# Side-chain changes in a minibinder against an Ilumatobacter TrkA C-terminal domain-containing protein

Target sequence: MAAVTVFGTVGDRLLSLSLLDVIYQGAGETLRAVNLHDESGPLVLALRPPGDNFIINPTGDYRLEPGHVIVAVGTDQDLLRLENLAKGSS

Starting binder, 66 residues: MSKSISKYRKVFRKLAKSKSHRKILKEILNQLAEAKESKDEKEKEKASKKIFSFLDYADKIYSKSQ

In silico complex, binder last:
């Protein structure tokens, strides 16, 4: 899939927003381990553990598991990579 | 180069330190999640616009008041 969510403009940039359900994530890797930490890739705004409320600006130590919801902003390429990770498509 | 996403990462980090801004963002995110679950495209678009407006606000406030 080329587009994940609605394109938006932030300032004079083109960025997309995605809200994704984590369906398949084998070993429960951390945000840092899958390159979703603060310094590269999409900007993870929040994640929601199963049965909990959203955690804003999560640290790289948070572990992704099935049932998590991820909300991120990034380019189409960034968000396509994130979608593939969340769905387990390799 | 993703220079703009890096800038929004920085201003978002500053905005996220505020308890009141985190509360507002959680409310918008819950609205977005509920709209996705119910397949309400109108509410999904509305919540998405609020998130981008929130990021634009952060950029305006924190980028210029350095």
């Amino acid at each position: 899939m080329a587009a994940v969510t609605v394109f938006g403009t932030v300032g004079d940039r083109l960025l997309s927003l995605s809200l994704l359900d984590v369906i398949y994530q084998g070993a429960g890797e951390t945000l840092r381990a899958v390159n979703l930490h603060d310094e590269s890739g999409p900007l993870v705004l929040a994640l929601r553990p199963p049965g909990d409320n959203f955690i804003i600006n999560p640290t790289g130590d948070y572990r992704l598991e099935p049932g998590h919801v991820i909300v991120a902003v990034g380019t189409d390429q960034d968000l396509l990579r994130l979608e593939n990770l969340a769905k387990g498509s390799s | 180069m993703s220079k703009s996403i890096s800038k929004y990462r920085k201003v978002f980090r500053k905005l996220a330190k505020s308890k009141s801004h985190r509360k507002i963002l959680k409310e918008i995110l819950n609205q977005l999640a509920e709209a996705k679950e119910s397949k309400d495209e109108k509410e999904k678009e509305k919540a998405s616009k609020k998130i981008f407006s929130f990021l634009d606000y952060a950029d305006k406030i924190y980028s210029k008041s350095q």

The site on this TrkA C-terminal domain-containing protein centres on hydrophobic strand residues, target L19, L43, L45, V71 and V73, extended by loop residues L17, F54 and I56. Target D21, D38 and E39 add negative charge. The binder addresses this surface with three helices.

Every structure and binding outcome here is computed, and none is measured. Residues belong to the binder unless marked as the target's.

## L29->I/A33->Y/D56->A

For this variant, the interface is predicted to bind about as well as in the starting design, which remains the running best. I29 keeps the leucine's contacts with target F54 and V71. Y33 reaches beyond target F54 to L19, R48 and V69, while A56 gives up a hydrogen bond to the backbone of target G11. Gain and loss may cancel, or neither may matter much.

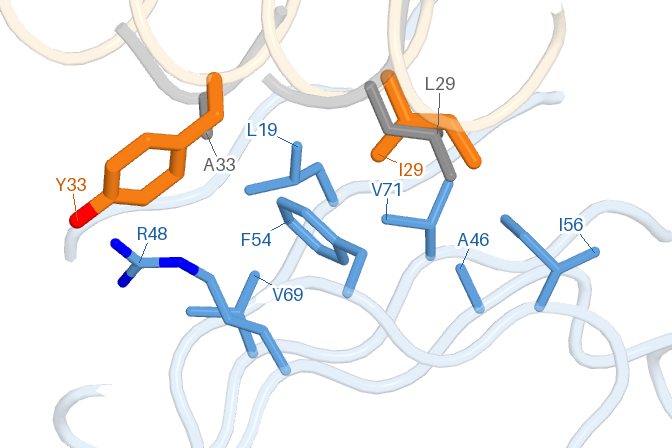
A33->Y and L29->I near target L19, R48, F54 and V71, with old side chains gray, new ones orange and target residues blue. The close-ups each come from a single predicted structure, whose polar contacts are dashed; the text counts only contacts that most of the models share.

## R9->I/F52->H

Once these changes are introduced, the predicted interaction weakens sharply. The variant cannot be placed reliably on the target. In the running best, R9 hydrogen-bonds to the backbone of target D38 and G41, and F52 lies against a patch including target V10, L15 and L17. Isoleucine cannot make those bonds and histidine is more polar than phenylalanine, so either could be responsible.

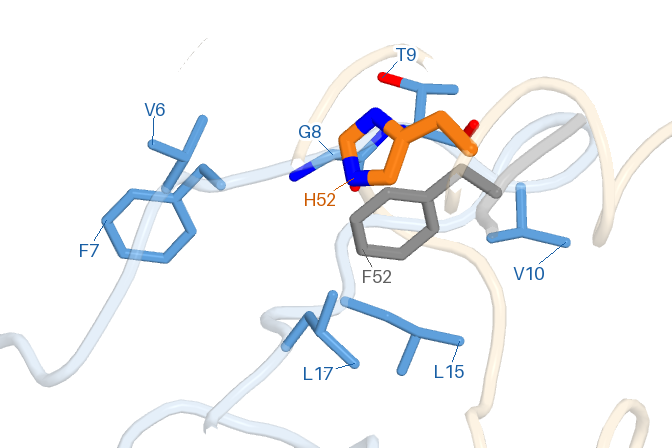
F52->H, laid onto the earlier design's pose, beside target V10, L15 and L17.

## L25->W/K36->L/F52->L

Predicted affinity following these changes, with the running best as reference, decreases greatly. No dependable binding mode emerges. L36 cannot keep the lysine's salt bridge to target D21, L52 offers less surface than the aromatic ring, and W25 may crowd target I56, where the leucine rests.

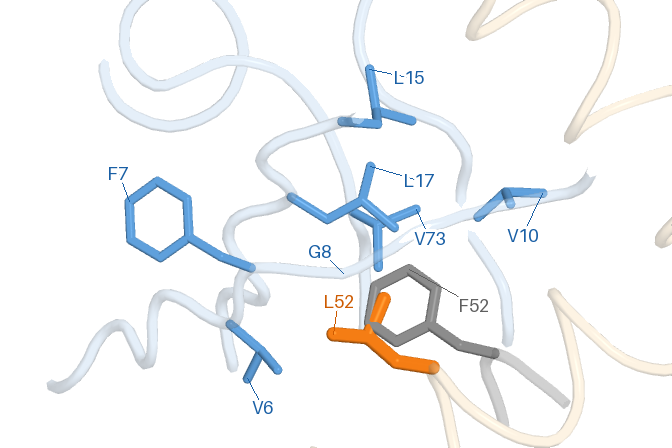
F52->L among target V10, L15, L17 and V73.

## R22->K/D56->E/S65->Q

This variant's computed affinity is roughly maintained, and the running best stands. K22 leans on target I56 as the arginine does, and position 65 has no lasting contact either way. E56 loses the hydrogen bond to target G11, a second hint that this bond is dispensable.

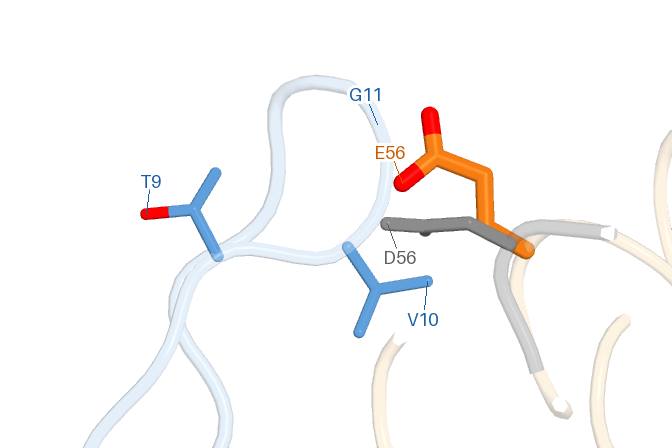
D56->E beside target T9, V10 and G11.

## I5->L/L32->R

For this variant, the interface is predicted to bind better, and it becomes the running best. In helix 2, R32 still touches target L19 and adds a salt bridge to target D21: arginine can cover a hydrophobic residue with its stem and pair its tip with an acid. In helix 1, L5 keeps target L43, V73 and G74 but leaves target L15. The binder also shifts, taking Y8 from target V10 and L15 to L17. The salt bridge is a plausible cause, though neither change is tested alone.

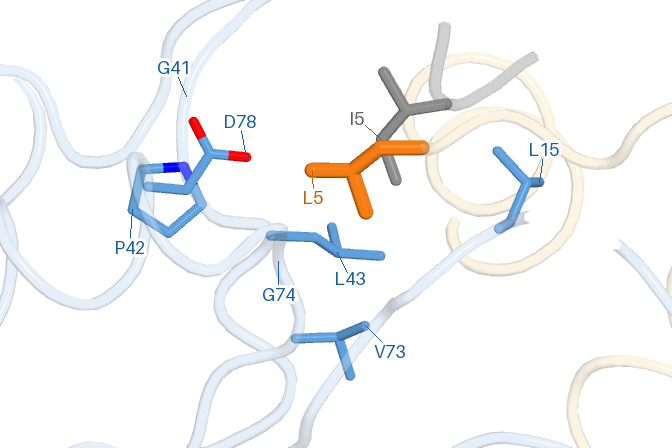
I5->L near target L15, L43, V73 and G74.

## Y8->L/F12->Q/K26->M

With these changes in place, the modelled interaction weakens. Q12 gains a hydrogen bond to the backbone of target V44 but loses the ring's contacts with target L43, L45 and I56. L8 only grazes target L17, and M26 leaves target F54. One polar bond apparently does not repay the lost hydrophobic packing.

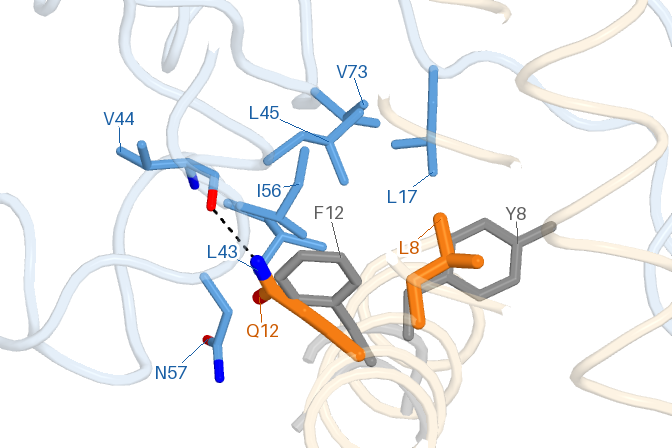
F12->Q and Y8->L with target L17, L43, V44, L45 and N57.

## K3->R/L5->V/D56->N

Expected affinity stays about level with the running best, so these changes are not kept. As the binder shifts, V5 exchanges target V73 for L17 while retaining target L43 and G74. R3 loses the lysine's contact with target L15, and N56 merely brushes target V6. Position 5 seems to tolerate a smaller aliphatic residue.

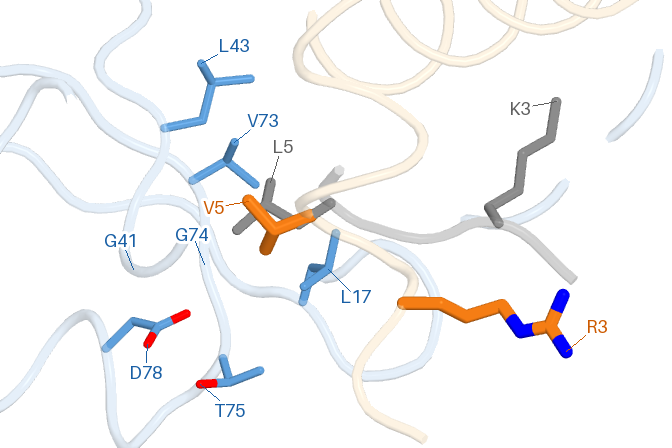
L5->V and K3->R with target L17, L43, V73 and G74.

## F12->E/L29->H

This variant's predicted affinity falls steeply, and its placement is uncertain. In the running best, F12 covers target L43, L45 and I56, and L29 meets target F54 and V71. Burying a carboxylate and a polar ring on these surfaces probably strips them of water with little in return.

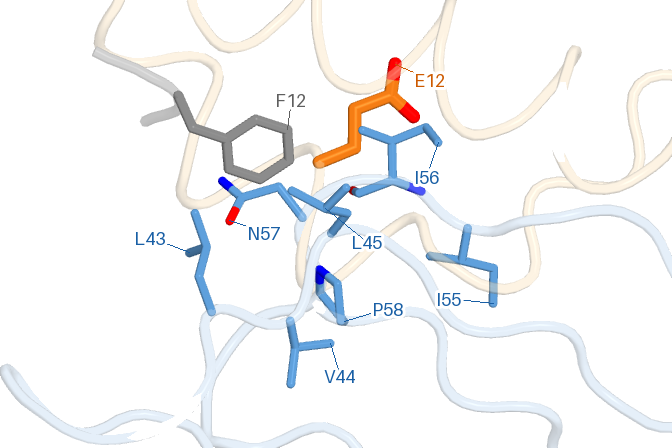
F12->E, superimposed on the earlier design's pose, near target L43, L45, I56 and N57.

## N30->Y/F52->K

For this variant, the interface is predicted to bind worse. Y30 adds contact with target R48 and a hydrogen bond to the backbone of target F54. However, K52 leaves the phenylalanine's patch of target L17, S18, L19 and V73 for target V6 and F7, and L5 loses its packing too. These hydrophobic losses likely outweigh what the tyrosine adds.

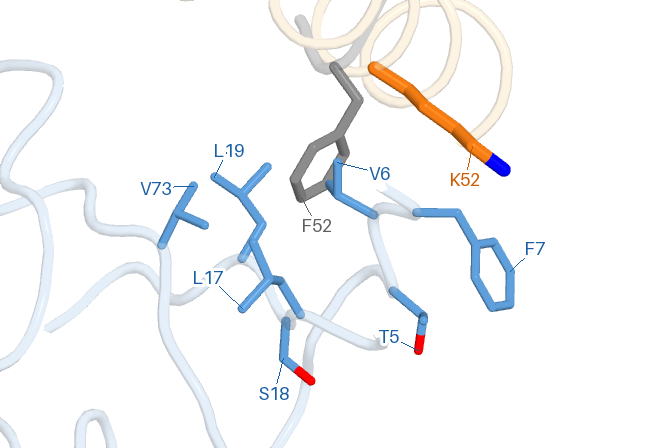
F52->K with target V6, F7, L17, L19 and V73.

## K3->L/R32->L/K49->D

Once these changes are introduced, the computed interaction weakens. Restoring L32 keeps contact with target L19 but removes the salt bridge to target D21. The binder shifts, drawing L5 off target L43, V73 and G74. Neither L3 nor D49 holds a target contact. The result fits a useful role for R32 without isolating it.

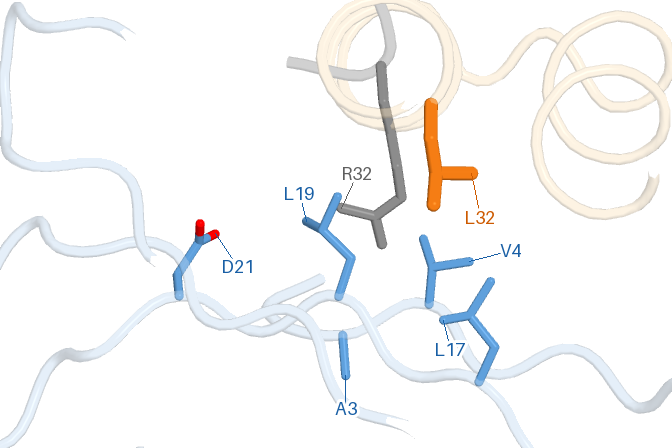
R32->L beside target L19 and D21.

## F12->L/L25->V/K26->Y

Relative to the running best, predicted affinity decreases greatly. L12 retains target L45 and N57 but no longer reaches target L43 or I56, while V25 and Y26 keep their predecessors' partners. The binder moves, breaking hydrogen bonds from R9 to target E39 and from N30 to target N53. Position 12 may need aromatic bulk as well as hydrophobicity.

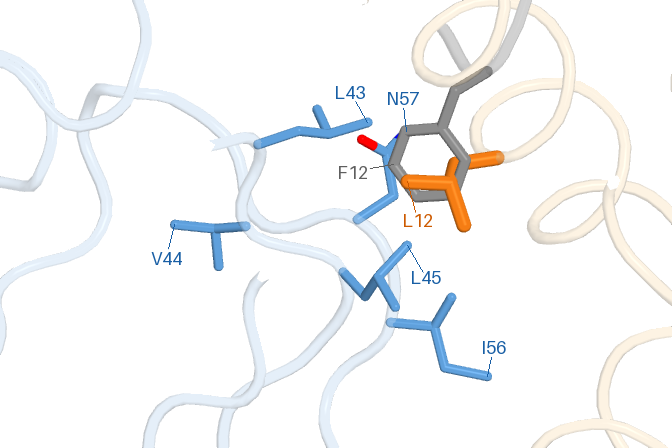
F12->L near target L43, L45, I56 and N57.

## S2->N/S4->T/K26->L

This variant's predicted affinity increases, making it the running best. Where neither serine has a lasting contact, N2 meets target L15 and T75, and T4 meets target L17, which L5 now also touches. L26 stays on target F54, though not I56, putting an uncharged side chain beside the ring. Both this and the better-engaged N-terminus could contribute.

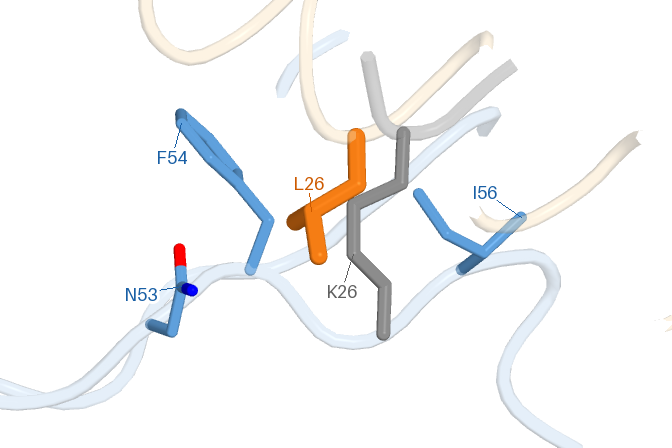
K26->L beside target N53, F54 and I56.

## K3->L/V11->A/R22->K

For this variant, the interface is predicted to bind better, and all three changes carry forward. The contacts do not explain the gain. Positions 3 and 11 make no persistent target contact before or after, K22 rests on target I56 as the arginine does, and F12 loses its touch on that residue.

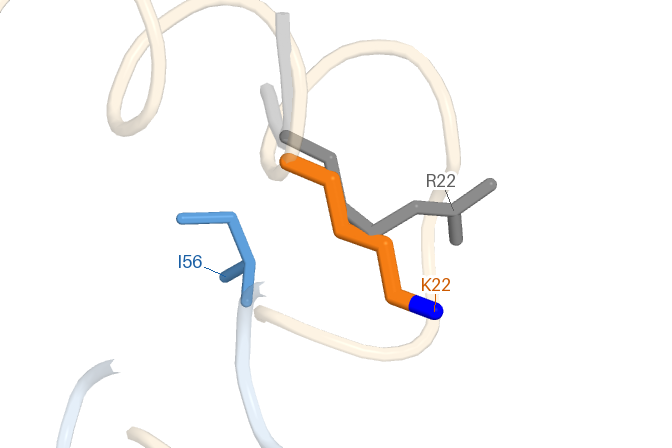
R22->K next to target I56.

## L5->Y/L25->I/I51->K

With these changes, the modelled interaction weakens severely, leaving no trustworthy pose. Tyrosine may be too large for the space L5 occupies among target L17, L43 and V73. K51 brings a charge to where isoleucine meets target L19, and I25 alters the branching beside target I56. Their shares cannot be separated.

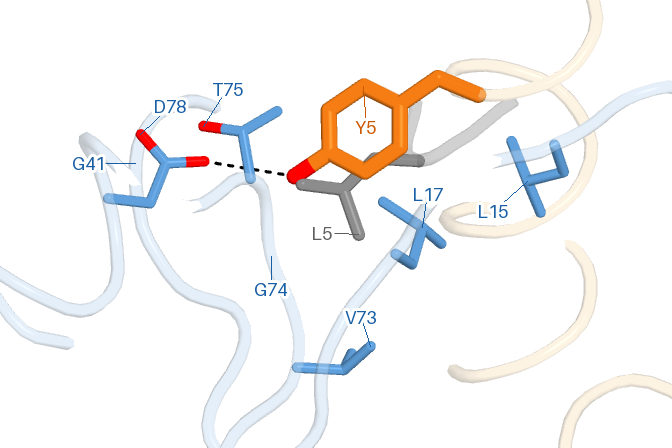
L5->Y, laid onto the earlier design's pose, near target L17, V73 and G74.

## R9->M/A16->S

Computed affinity decreases against the running best. M9 still lies along target E39 and L43 but cannot make the arginine's hydrogen bonds to the backbone of target E39 and G41. Nearby R13 also loses its bond to target D38 and its salt bridge to target E39. S16 keeps the contact with target N57, so the loosened hold on the acidic loop is the likelier cause.

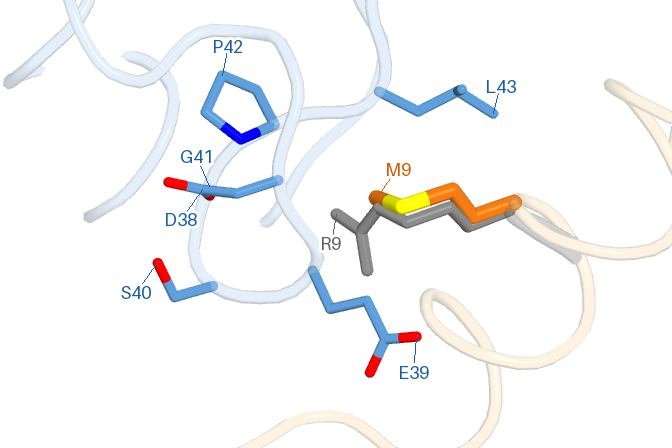
R9->M beside target D38, E39, G41 and L43.

## Y8->F/R13->E/I51->A

This variant's expected affinity drops sharply. E13 loses the arginine's links to target D38 and E39, which may now repel it. A51 hardly reaches target L19, and F8 moves from target L17 to L43 and V73. In the shifted pose, R9 also loses its bond to target E39. Charge reversal is a reasonable suspect, alongside thinner packing at position 51.

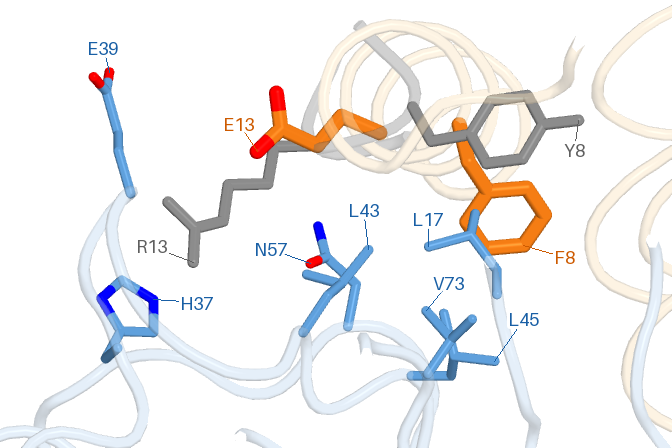
Y8->F and R13->E with target L17, E39, L43 and V73.

## A16->R/K22->L/I51->S

For this variant, the interface is predicted to bind far worse. With no reliable complex to inspect, only the old contacts offer clues. Arginine may not fit where A16 meets target N57, serine offers little to target L19, and L22 replaces a flexible, charged chain at target I56.

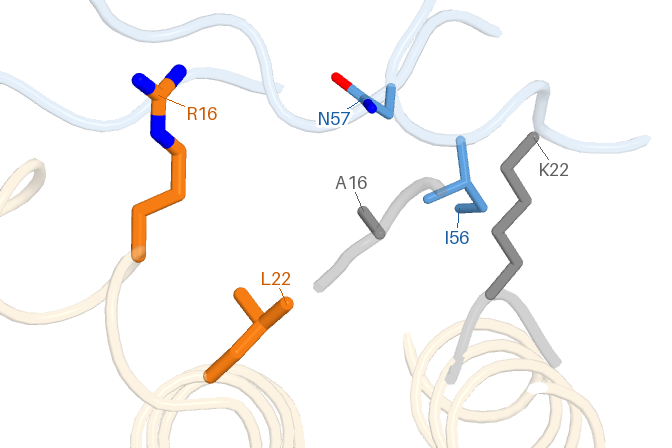
A16->R and K22->L, overlaid on the earlier design's pose, beside target I56 and N57.

## R9->N/R32->K/D56->N

Once these changes are introduced, the predicted interaction weakens greatly. K32 preserves the contact with target L19 and the salt bridge to target D21, and N56 only skims target V10. N9 touches just target L43, losing the arginine's backbone bonds, while R13 loses its bond to target D38 and L5 leaves target L17 and V73. Asparagine, though polar, is probably too short to replace R9.

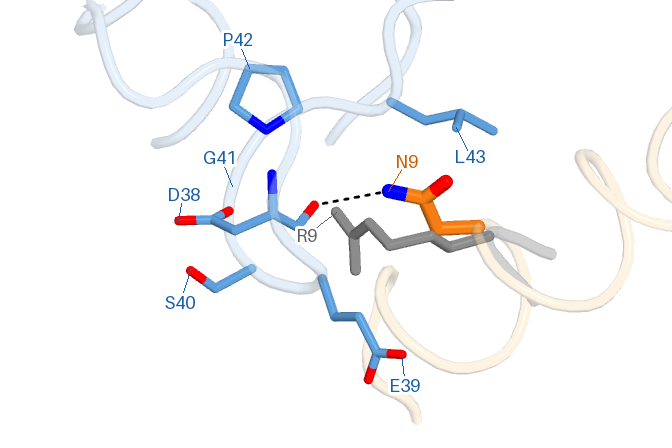
R9->N near target D38, E39, G41 and L43.

## The best design and what the target wants

Overall best sequence: MNLTLSKYRKAFRKLAKSKSHKKILLEILNQRAEAKESKDEKEKEKASKKIFSFLDYADKIYSKSQ

This design carries S2->N/K3->L/S4->T/I5->L/V11->A/R22->K/K26->L/L32->R. It is predicted to bind far better than the start, and its interface is modelled with confidence.

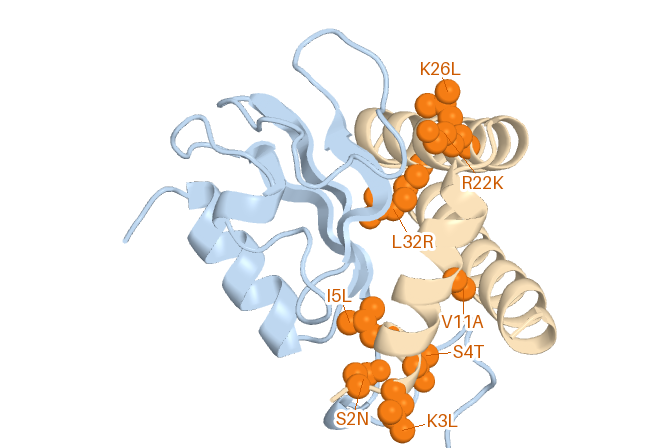
The whole final complex, with the target pale blue, the binder pale orange and side chains that differ from the start as orange spheres.

Because every variant combines changes, preferences at single positions are inferences. The predictions favor a hydrophobic centre built on two aromatic rings: F12 on target L43 and L45, and F52 on target L17, L19 and V73. Around them they favor aliphatic side chains, at position 5 against target L43 and V73, at 25, 26 and 29 over target F54 and I56, and at 51 on target L19. N2, T4 and Y8 extend the contact to target T75 and L17, while position 56 appears tolerant.

At the edges, the predictions favor long, positively charged side chains, with R9 and R13 holding the target's D38 to G41 loop, and R32 and K36 pairing with target D21. They disfavor variants that remove or reverse these charges, put smaller or polar residues at 12, 51 or 52, or add much bulk at 5, 16 or 25.